The binder covered a mostly helical surface of a transcriptional repressor from Actinomycetota, where exposed phenylalanines and small alanines lay among charged and polar side chains.

Target sequence: MARPSHVRDAVREVIADSSRHDWSIDDLTAELAARGVAADFSSVFRALAFLEAEGAVSRVELGDGKARFEPTHGHHEHVRCESCGAVAAVPGCLLEAARPEVERQTGFSITGHSLLFTGLCSECAR

The starting design was a 76-residue minibinder: PDLEAMSFEELRQYAANMDKEEKGYSERVGQFIIKKMREQLNREEFLRMVREMVANPAKFDDGISNEQLEAVLAAQ

Predicted complex (target, then binder):
């Protein structure tokens, strides 16, 4: 049985309340502090690991080497602005049509993928 | 059990339920927990995690010894 955690419950609420798909541990720590919840890096990391194991959050790769997290919403892709760092979610799996061909060419059974688009957001493209 | 296949949280829970008299195995589980942390965190984040674990050992009930953590810091 998992132990109750004030930090874990707060992280769950922050992620559930937000449309963000790019939360870093530092971002979450700052948001928790803004909500009156004191938490250090290790407490937030452990909360996220627990929530990930529950399937409530998913780890995402955004190309900057930082641990990044989003609410689990079914499969979608991401696009990152290379100028300002803004991130948007692209609903649906753009690579699902390619899975049978990859499996045929490699002999692997594909269990997942990671895809990140980069470009410029509307503000930075001007 | 296949420690390499376990997630960070699975390893933590496994370590928390381990018979502490299994000395050599407890140390091995601790090493895999550290390995998972390295896989999930960049270098700066990893060192922050380890430093906090060393600073607050009662907060972390996951079978990693202070000796293992101090060895990680010394290797930097």
């Amino acid at each position: 049985m998992a132990r109750p955690s004030h930090v874990r419950d707060a992280v769950r609420e922050v992620i559930a309340d937000s449309s963000r798909h790019d939360w870093s541990i530092d971002d979450l720590t700052a948001e928790l502090a803004a909500r009156g919840v004191a938490a250090d890096f290790s407490s937030v990391f452990r909360a996220l690991a627990f929530l990930e194991a529950e399937g409530a959050v998913s780890r995402v790769e955004l190309g900057d080497g930082k641990a990044r997290f989003e609410p689990t919403h079914g499969h979608h892709e991401h696009v990152r602005c290379e100028s300002c760092g803004a991130v948007a979610a692209v609903p649906g799996c753009l690579l699902e049509a390619a899975r049978p061909e990859v499996e045929r060419q490699t002999g692997f059974s594909i269990t997942g993928h990671s895809l990140l688009f980069t470009g410029l957001c509307s503000e930075c493209a001007r | 059990p296949d420690l390499e296949a376990m997630s960070f949280e699975e390893l933590r829970q496994y370590a928390a339920n381990m018979d502490k008299e299994e000395k050599g195995y407890s140390e091995r589980v601790g090493q895999f927990i550290i390995k998972k942390m390295r896989e999930q965190l960049n270098r700066e984040e990893f060192l922050r995690m380890v430093r906090e674990m060393v600073a607050n050992p009662a907060k972390f009930d996951d079978g990693i010894s202070n000796e293992q953590l101090e060895a990680v810091l010394a290797a930097q």

All structures and binding effects here were computed, and would need experiments to confirm them. Each mutant was made from the current lead, meaning the best binder so far, and compared with it.

The first mutant changed glutamate 45 to leucine in the binder's helix 3. The glutamate had rested against target Phe41 and hydrogen-bonded to the backbone of target Ala67. Predicted affinity fell far below that of the starting design. No reliable binding pose emerged, plausibly because leucine could offer a greasy surface but no hydrogen bond.

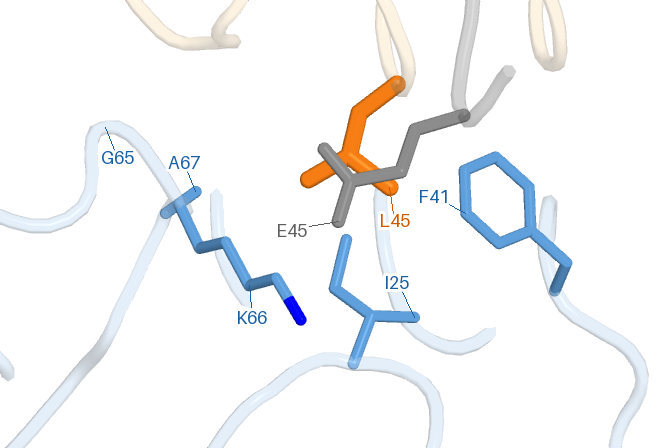
Glutamate 45 to leucine, with the old side chain gray, the new one orange, and target residues including Phe41 and Ala67 blue. The close-ups each come from a single predicted structure, whose polar contacts are dashed; the text counts only contacts that most of the models share.

Glutamine 40 to glutamate altered a helix 2 residue that touched target Phe45 and hydrogen-bonded to target Arg59. Against the current lead, this was computed to be far worse. The binder could not be placed with confidence. An acid might seem a natural partner for arginine, but nearby target Glu52 may have repelled it.

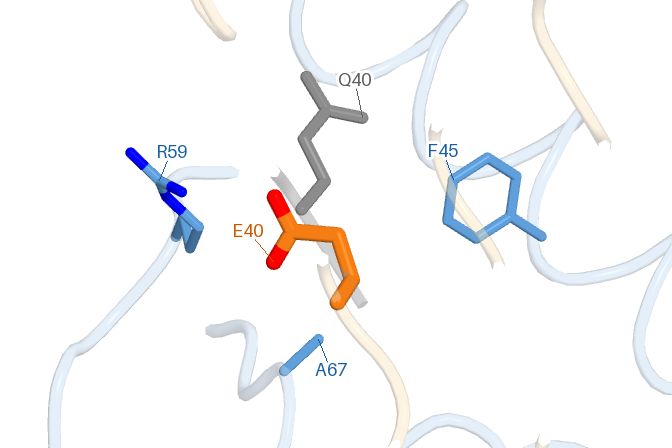
Glutamine 40 to glutamate, beside target Phe45, Arg59 and Ala67.

Glutamine 40 to methionine was paired with glutamate 9 to phenylalanine in helix 1, where the glutamate lay against target Phe50 and Ala53. Modelled engagement stayed about the same, so the starting design remained the lead. Both new side chains kept the old packing partners. Position 40 lost its hydrogen bond, perhaps offset by new ones from binder Glu39 to target Arg59 and binder Asn42 to target Gly65.

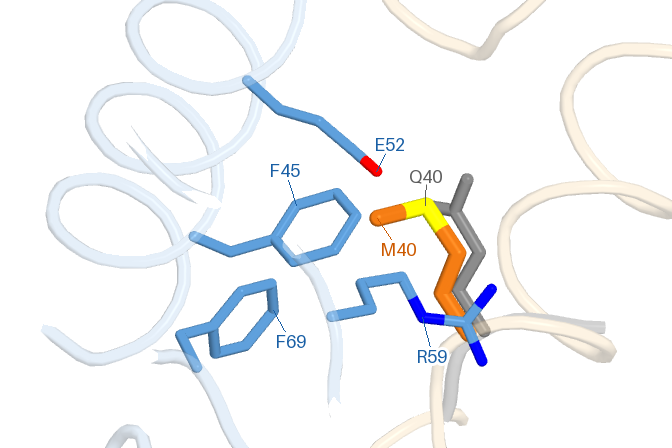
Glutamine 40 to methionine, among target Phe45, Glu52, Arg59 and Phe69.

Next came glutamate 9 to aspartate with lysine 59 to alanine, replacing a loop lysine that formed a salt bridge with target Asp40. Predicted affinity exceeded the current lead's, and both swaps were carried forward. Neither new residue held a steady contact, and the binder shifted, taking its Gln40 off target Phe45. The contacts did not explain the gain.

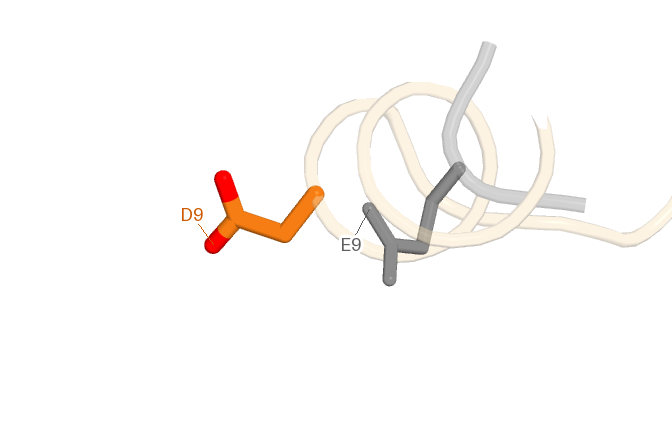
Glutamate 9 to aspartate, with the old binder laid onto the new pose and no target residue near enough to draw.

Glutamate 45 to tyrosine revisited the contact with target Phe41 and Ala67, alongside leucine 69 to valine in helix 4, where the leucine grazed target Phe50. The computed comparison put this mutant far behind the lead. It had no convincing pose. As with leucine at 45, the lost glutamate was a likely cause, though the valine could have contributed.

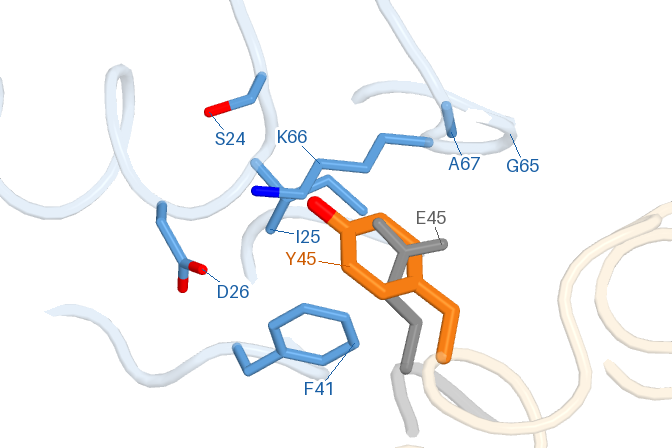
Glutamate 45 to tyrosine, near target Asp26, Phe41, Lys66 and Ala67.

Phenylalanine 32 to tyrosine came with glutamate 52 to glutamine. Binder Phe32, in helix 2, covered target Ala49 and Ala53, while binder Glu52, in helix 3, hydrogen-bonded to target Phe41 and Ser42 beside the like-charged Asp40. Predicted engagement dropped sharply. The pose moved, Tyr32 lost contact, and Gln52 kept the backbone bonds but lost the bond to the serine side chain. Those losses may have outweighed any relief from repulsion.

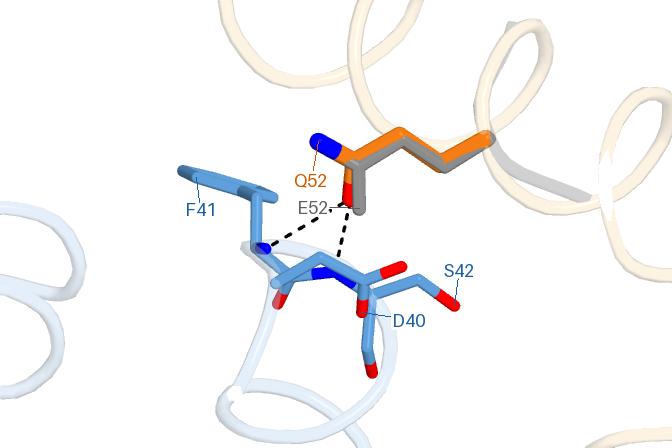
Glutamate 52 to glutamine, facing target Asp40, Phe41 and Ser42.

Another mutant combined lysine 36 to tryptophan and aspartate 62 to tryptophan. The helix 2 lysine lay across target Phe45 and Ala49 and paired with target Glu52, while the loop aspartate only brushed target Arg46. Expected affinity trailed the lead's by a wide margin. No dependable pose was found, possibly reflecting the added bulk or the missing salt bridge.

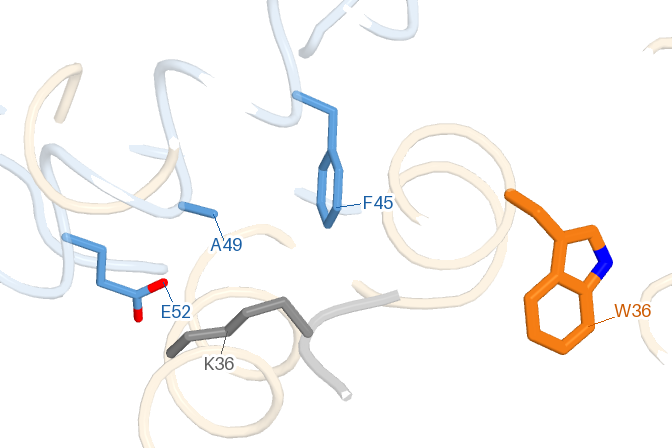
Lysine 36 to tryptophan, laid onto the earlier pose beside target Phe45, Ala49 and Glu52.

Isoleucine 33 to leucine, in helix 2, accompanied glutamine 68 to aspartate, in helix 4. The isoleucine leaned on target Arg46, and the glutamine just reached target Phe50. Relative to the lead, the prediction was worse. The binder shifted and neither replacement kept a steady contact. Altered branching or aspartate's poor fit in helices could have been responsible.

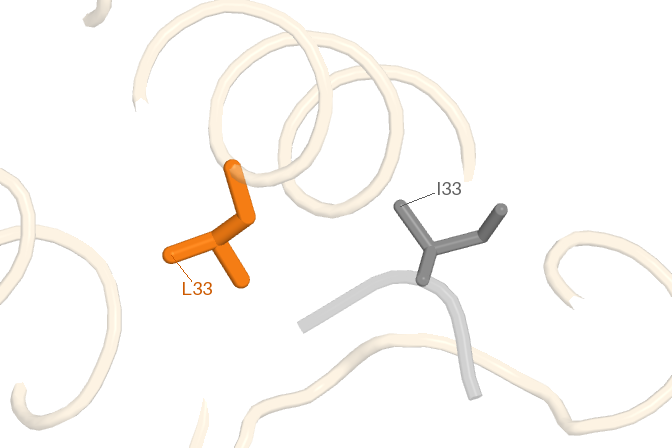
Isoleucine 33 to leucine, with the old binder overlaid on the new pose and no target residue in drawing range.

Leucine 41 to valine shortened a binder loop residue that sat against target Phe45. Modelled engagement weakened greatly. With no trustworthy pose to inspect, one reading was that the shorter, beta-branched valine could not reach the ring or support the loop's shape.

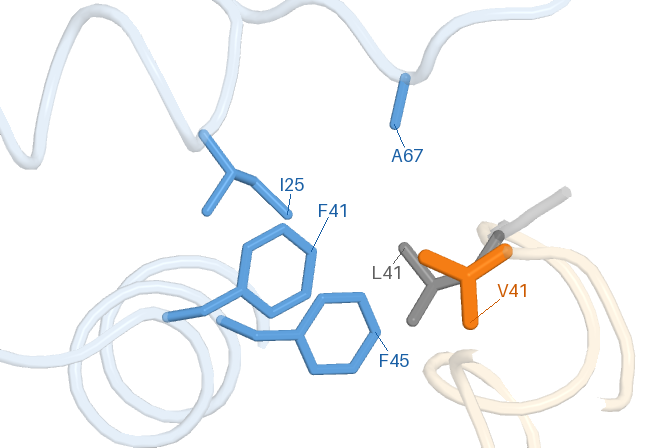
Leucine 41 to valine, near target Ile25, Phe41, Phe45 and Ala67.

Glutamine 40 to tyrosine was tried with leucine 69 to serine. In the current lead, the glutamine touched target Arg59 and hydrogen-bonded to target Glu52, and the leucine skimmed target Phe50. Predicted affinity rose above the lead's, and both swaps were kept. Tyr40 retained those contacts and added target Phe45 and Phe69. Ser69 hydrogen-bonded to target Arg8 and joined binder Val29, Phe32 and Ile33 against target Phe50. Tyrosine's ring and hydroxyl seemed suited to its partly aromatic, partly charged surroundings, but neither swap was tested alone.

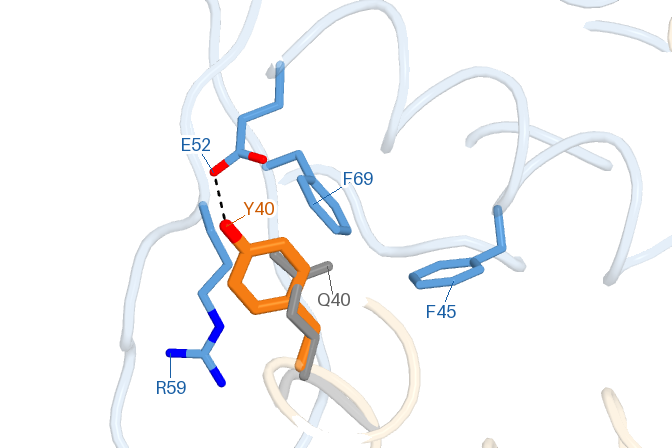
Glutamine 40 to tyrosine, among target Phe45, Glu52, Arg59 and Phe69.

Aspartate 62 to serine changed a loop residue that by now formed a salt bridge with target Arg8. Set against the new lead, it was computed to be much worse. The pose became uncertain, suggesting that a neutral hydroxyl could not replace a negative charge beside the target's arginines.

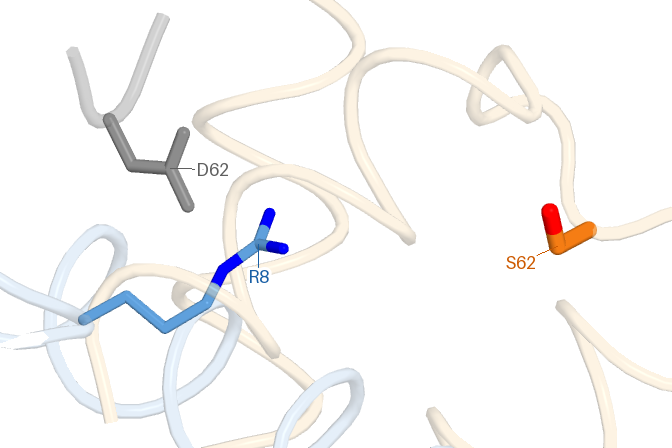
Aspartate 62 to serine, laid onto the earlier pose beside target Arg8.

Methionine 37 to tyrosine, at a helix 2 contact with target Phe45, was combined with glutamate 52 to glutamine, at the contact with target Asp40, Phe41 and Ser42. Predicted engagement fell steeply. Tyr37 stayed on Phe45 and hydrogen-bonded to target Arg46, but Gln52 scarcely reached its partners, and binder Glu45 lost its bond to target Ala67. Both Gln52 mutants had fared badly, which cast suspicion on that swap without isolating it.

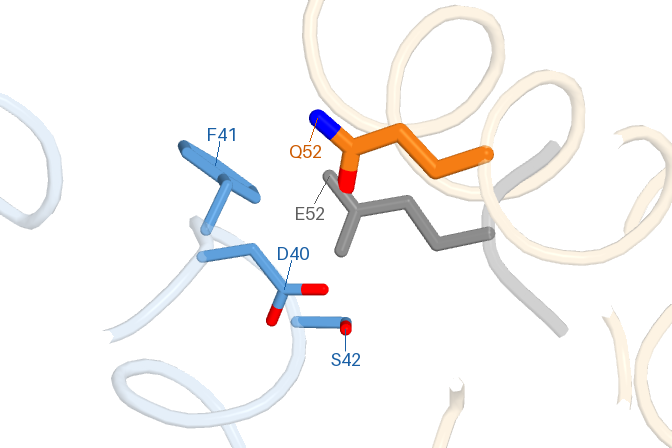
Glutamate 52 to glutamine, with target Asp40, Phe41 and Ser42.

Phenylalanine 32 to leucine went in with serine 69 to tyrosine. The phenylalanine lay on target Ala49 and Phe50, and the serine contacted target Arg8 and Phe50. Computed affinity was far below the lead's. Neither new residue held a contact, and the binder moved so that its Phe8 met target Phe45, Arg46 and Ala49. Either size change might have upset the fit.

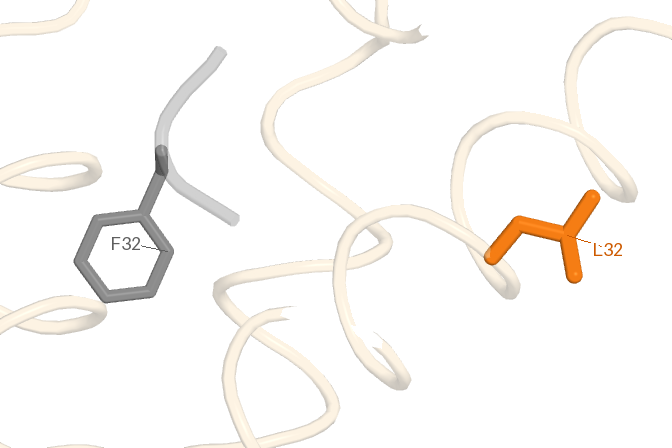
Phenylalanine 32 to leucine, with the old binder laid onto the new pose and no target residue close enough to show.

Lysine 36 to isoleucine was coupled with glycine 63 to histidine. The lysine still paired with target Glu52, and the loop glycine's backbone hydrogen-bonded to target His6. The prediction was far worse than for the lead. Ile36 kept the packing on target Phe45 and Ala49 without the salt bridge, His63 made no steady contact, and binder Asp62 parted from target Arg8. Lost charge pairing and a distorted loop were both plausible causes.

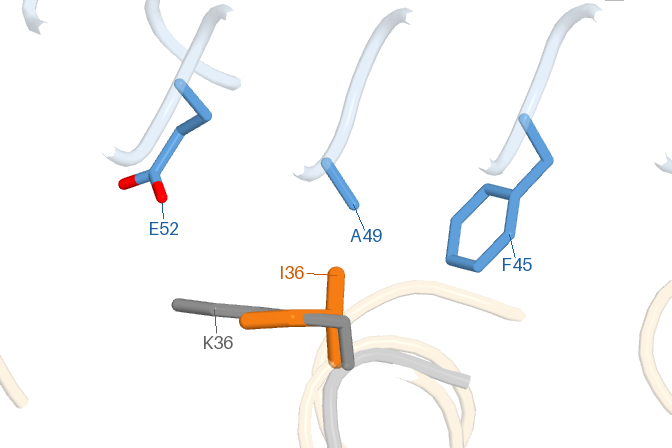
Lysine 36 to isoleucine, beside target Phe45, Ala49 and Glu52.

Serine 69 to tryptophan, on its own, replaced the side chain that bonded to target Arg8 and touched target Phe50. Modelled engagement strengthened, and this mutant became the lead. Trp69 covered target Ala49 and Phe50. Binder Ile64 also met Phe50 as binder Val29, Phe32 and Ile33 left it, and binder Asp62 gained a salt bridge with target Arg46. The broad indole probably repaid the lost hydrogen bond by burying this nonpolar patch. Tyrosine had made no such contact, but it had been tested only with Phe32 replaced.

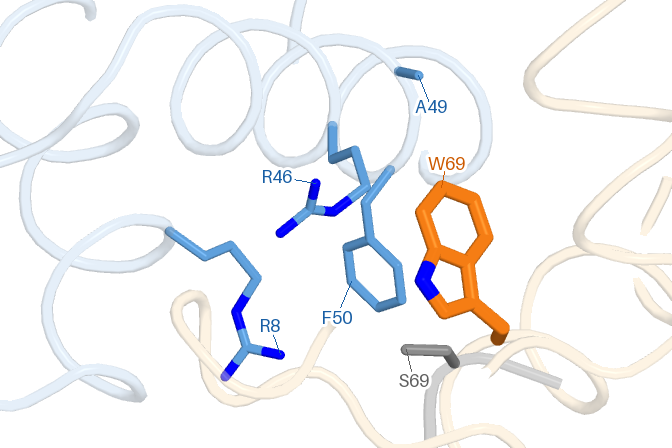
Serine 69 to tryptophan, among target Arg8, Arg46, Ala49 and Phe50.

Leucine 41 to methionine and aspartate 61 to glutamate lengthened two loop residues. The leucine rested on target Phe45, and the aspartate lightly touched target Ser43 and Arg46. Predicted affinity lagged far behind the lead's. Met41 still reached Phe45, but Glu61 had no stable partner, and the shifted pose pulled binder Lys36 off target Phe45 and Glu52. That displacement may have mattered, whichever swap caused it.

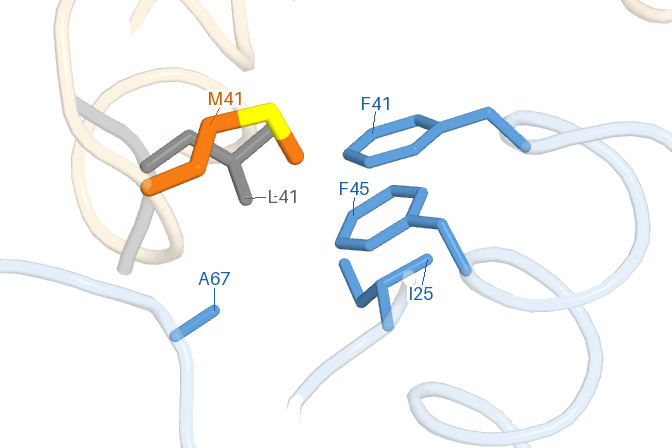
Leucine 41 to methionine, near target Ile25, Phe41, Phe45 and Ala67.

The best design overall carried glutamate 9 to aspartate, glutamine 40 to tyrosine, lysine 59 to alanine and, by way of serine, leucine 69 to tryptophan. It was predicted to be far better than the start, with a confidently modelled interface.

Final sequence: PDLEAMSFDELRQYAANMDKEEKGYSERVGQFIIKKMREYLNREEFLRMVREMVANPAAFDDGISNEQWEAVLAAQ

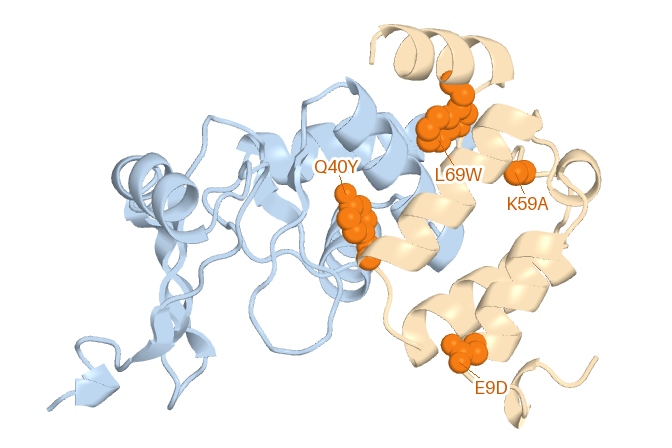
The final complex, with the target pale blue, the binder pale orange and the side chains that differ from the start as orange spheres.

The predictions favored a binder that covered the target's phenylalanines. That meant tryptophan at 69 over target Ala49 and Phe50, with binder Phe32 also on Ala49, and an uncharged, hydrogen-bonding aromatic at 40 against target Phe45 and Phe69. Binder Met37, Leu41 and Met49 supplied further nonpolar packing around target Phe45.

Around that core, they favored keeping the polar anchors: binder Glu45 at the backbone of target Ala67, binder Glu52 at target Phe41 and Ser42, binder Lys36 opposite target Glu52, and binder Asp62 near the target's arginines. The clearest things to avoid, each tested alone, were glutamate at 40, valine at 41, leucine at 45 and serine at 62. Paired swaps also argued, less directly, against replacing binder Phe32, Lys36 or Gly63, or neutralizing binder Glu52 merely because it sat beside another acid.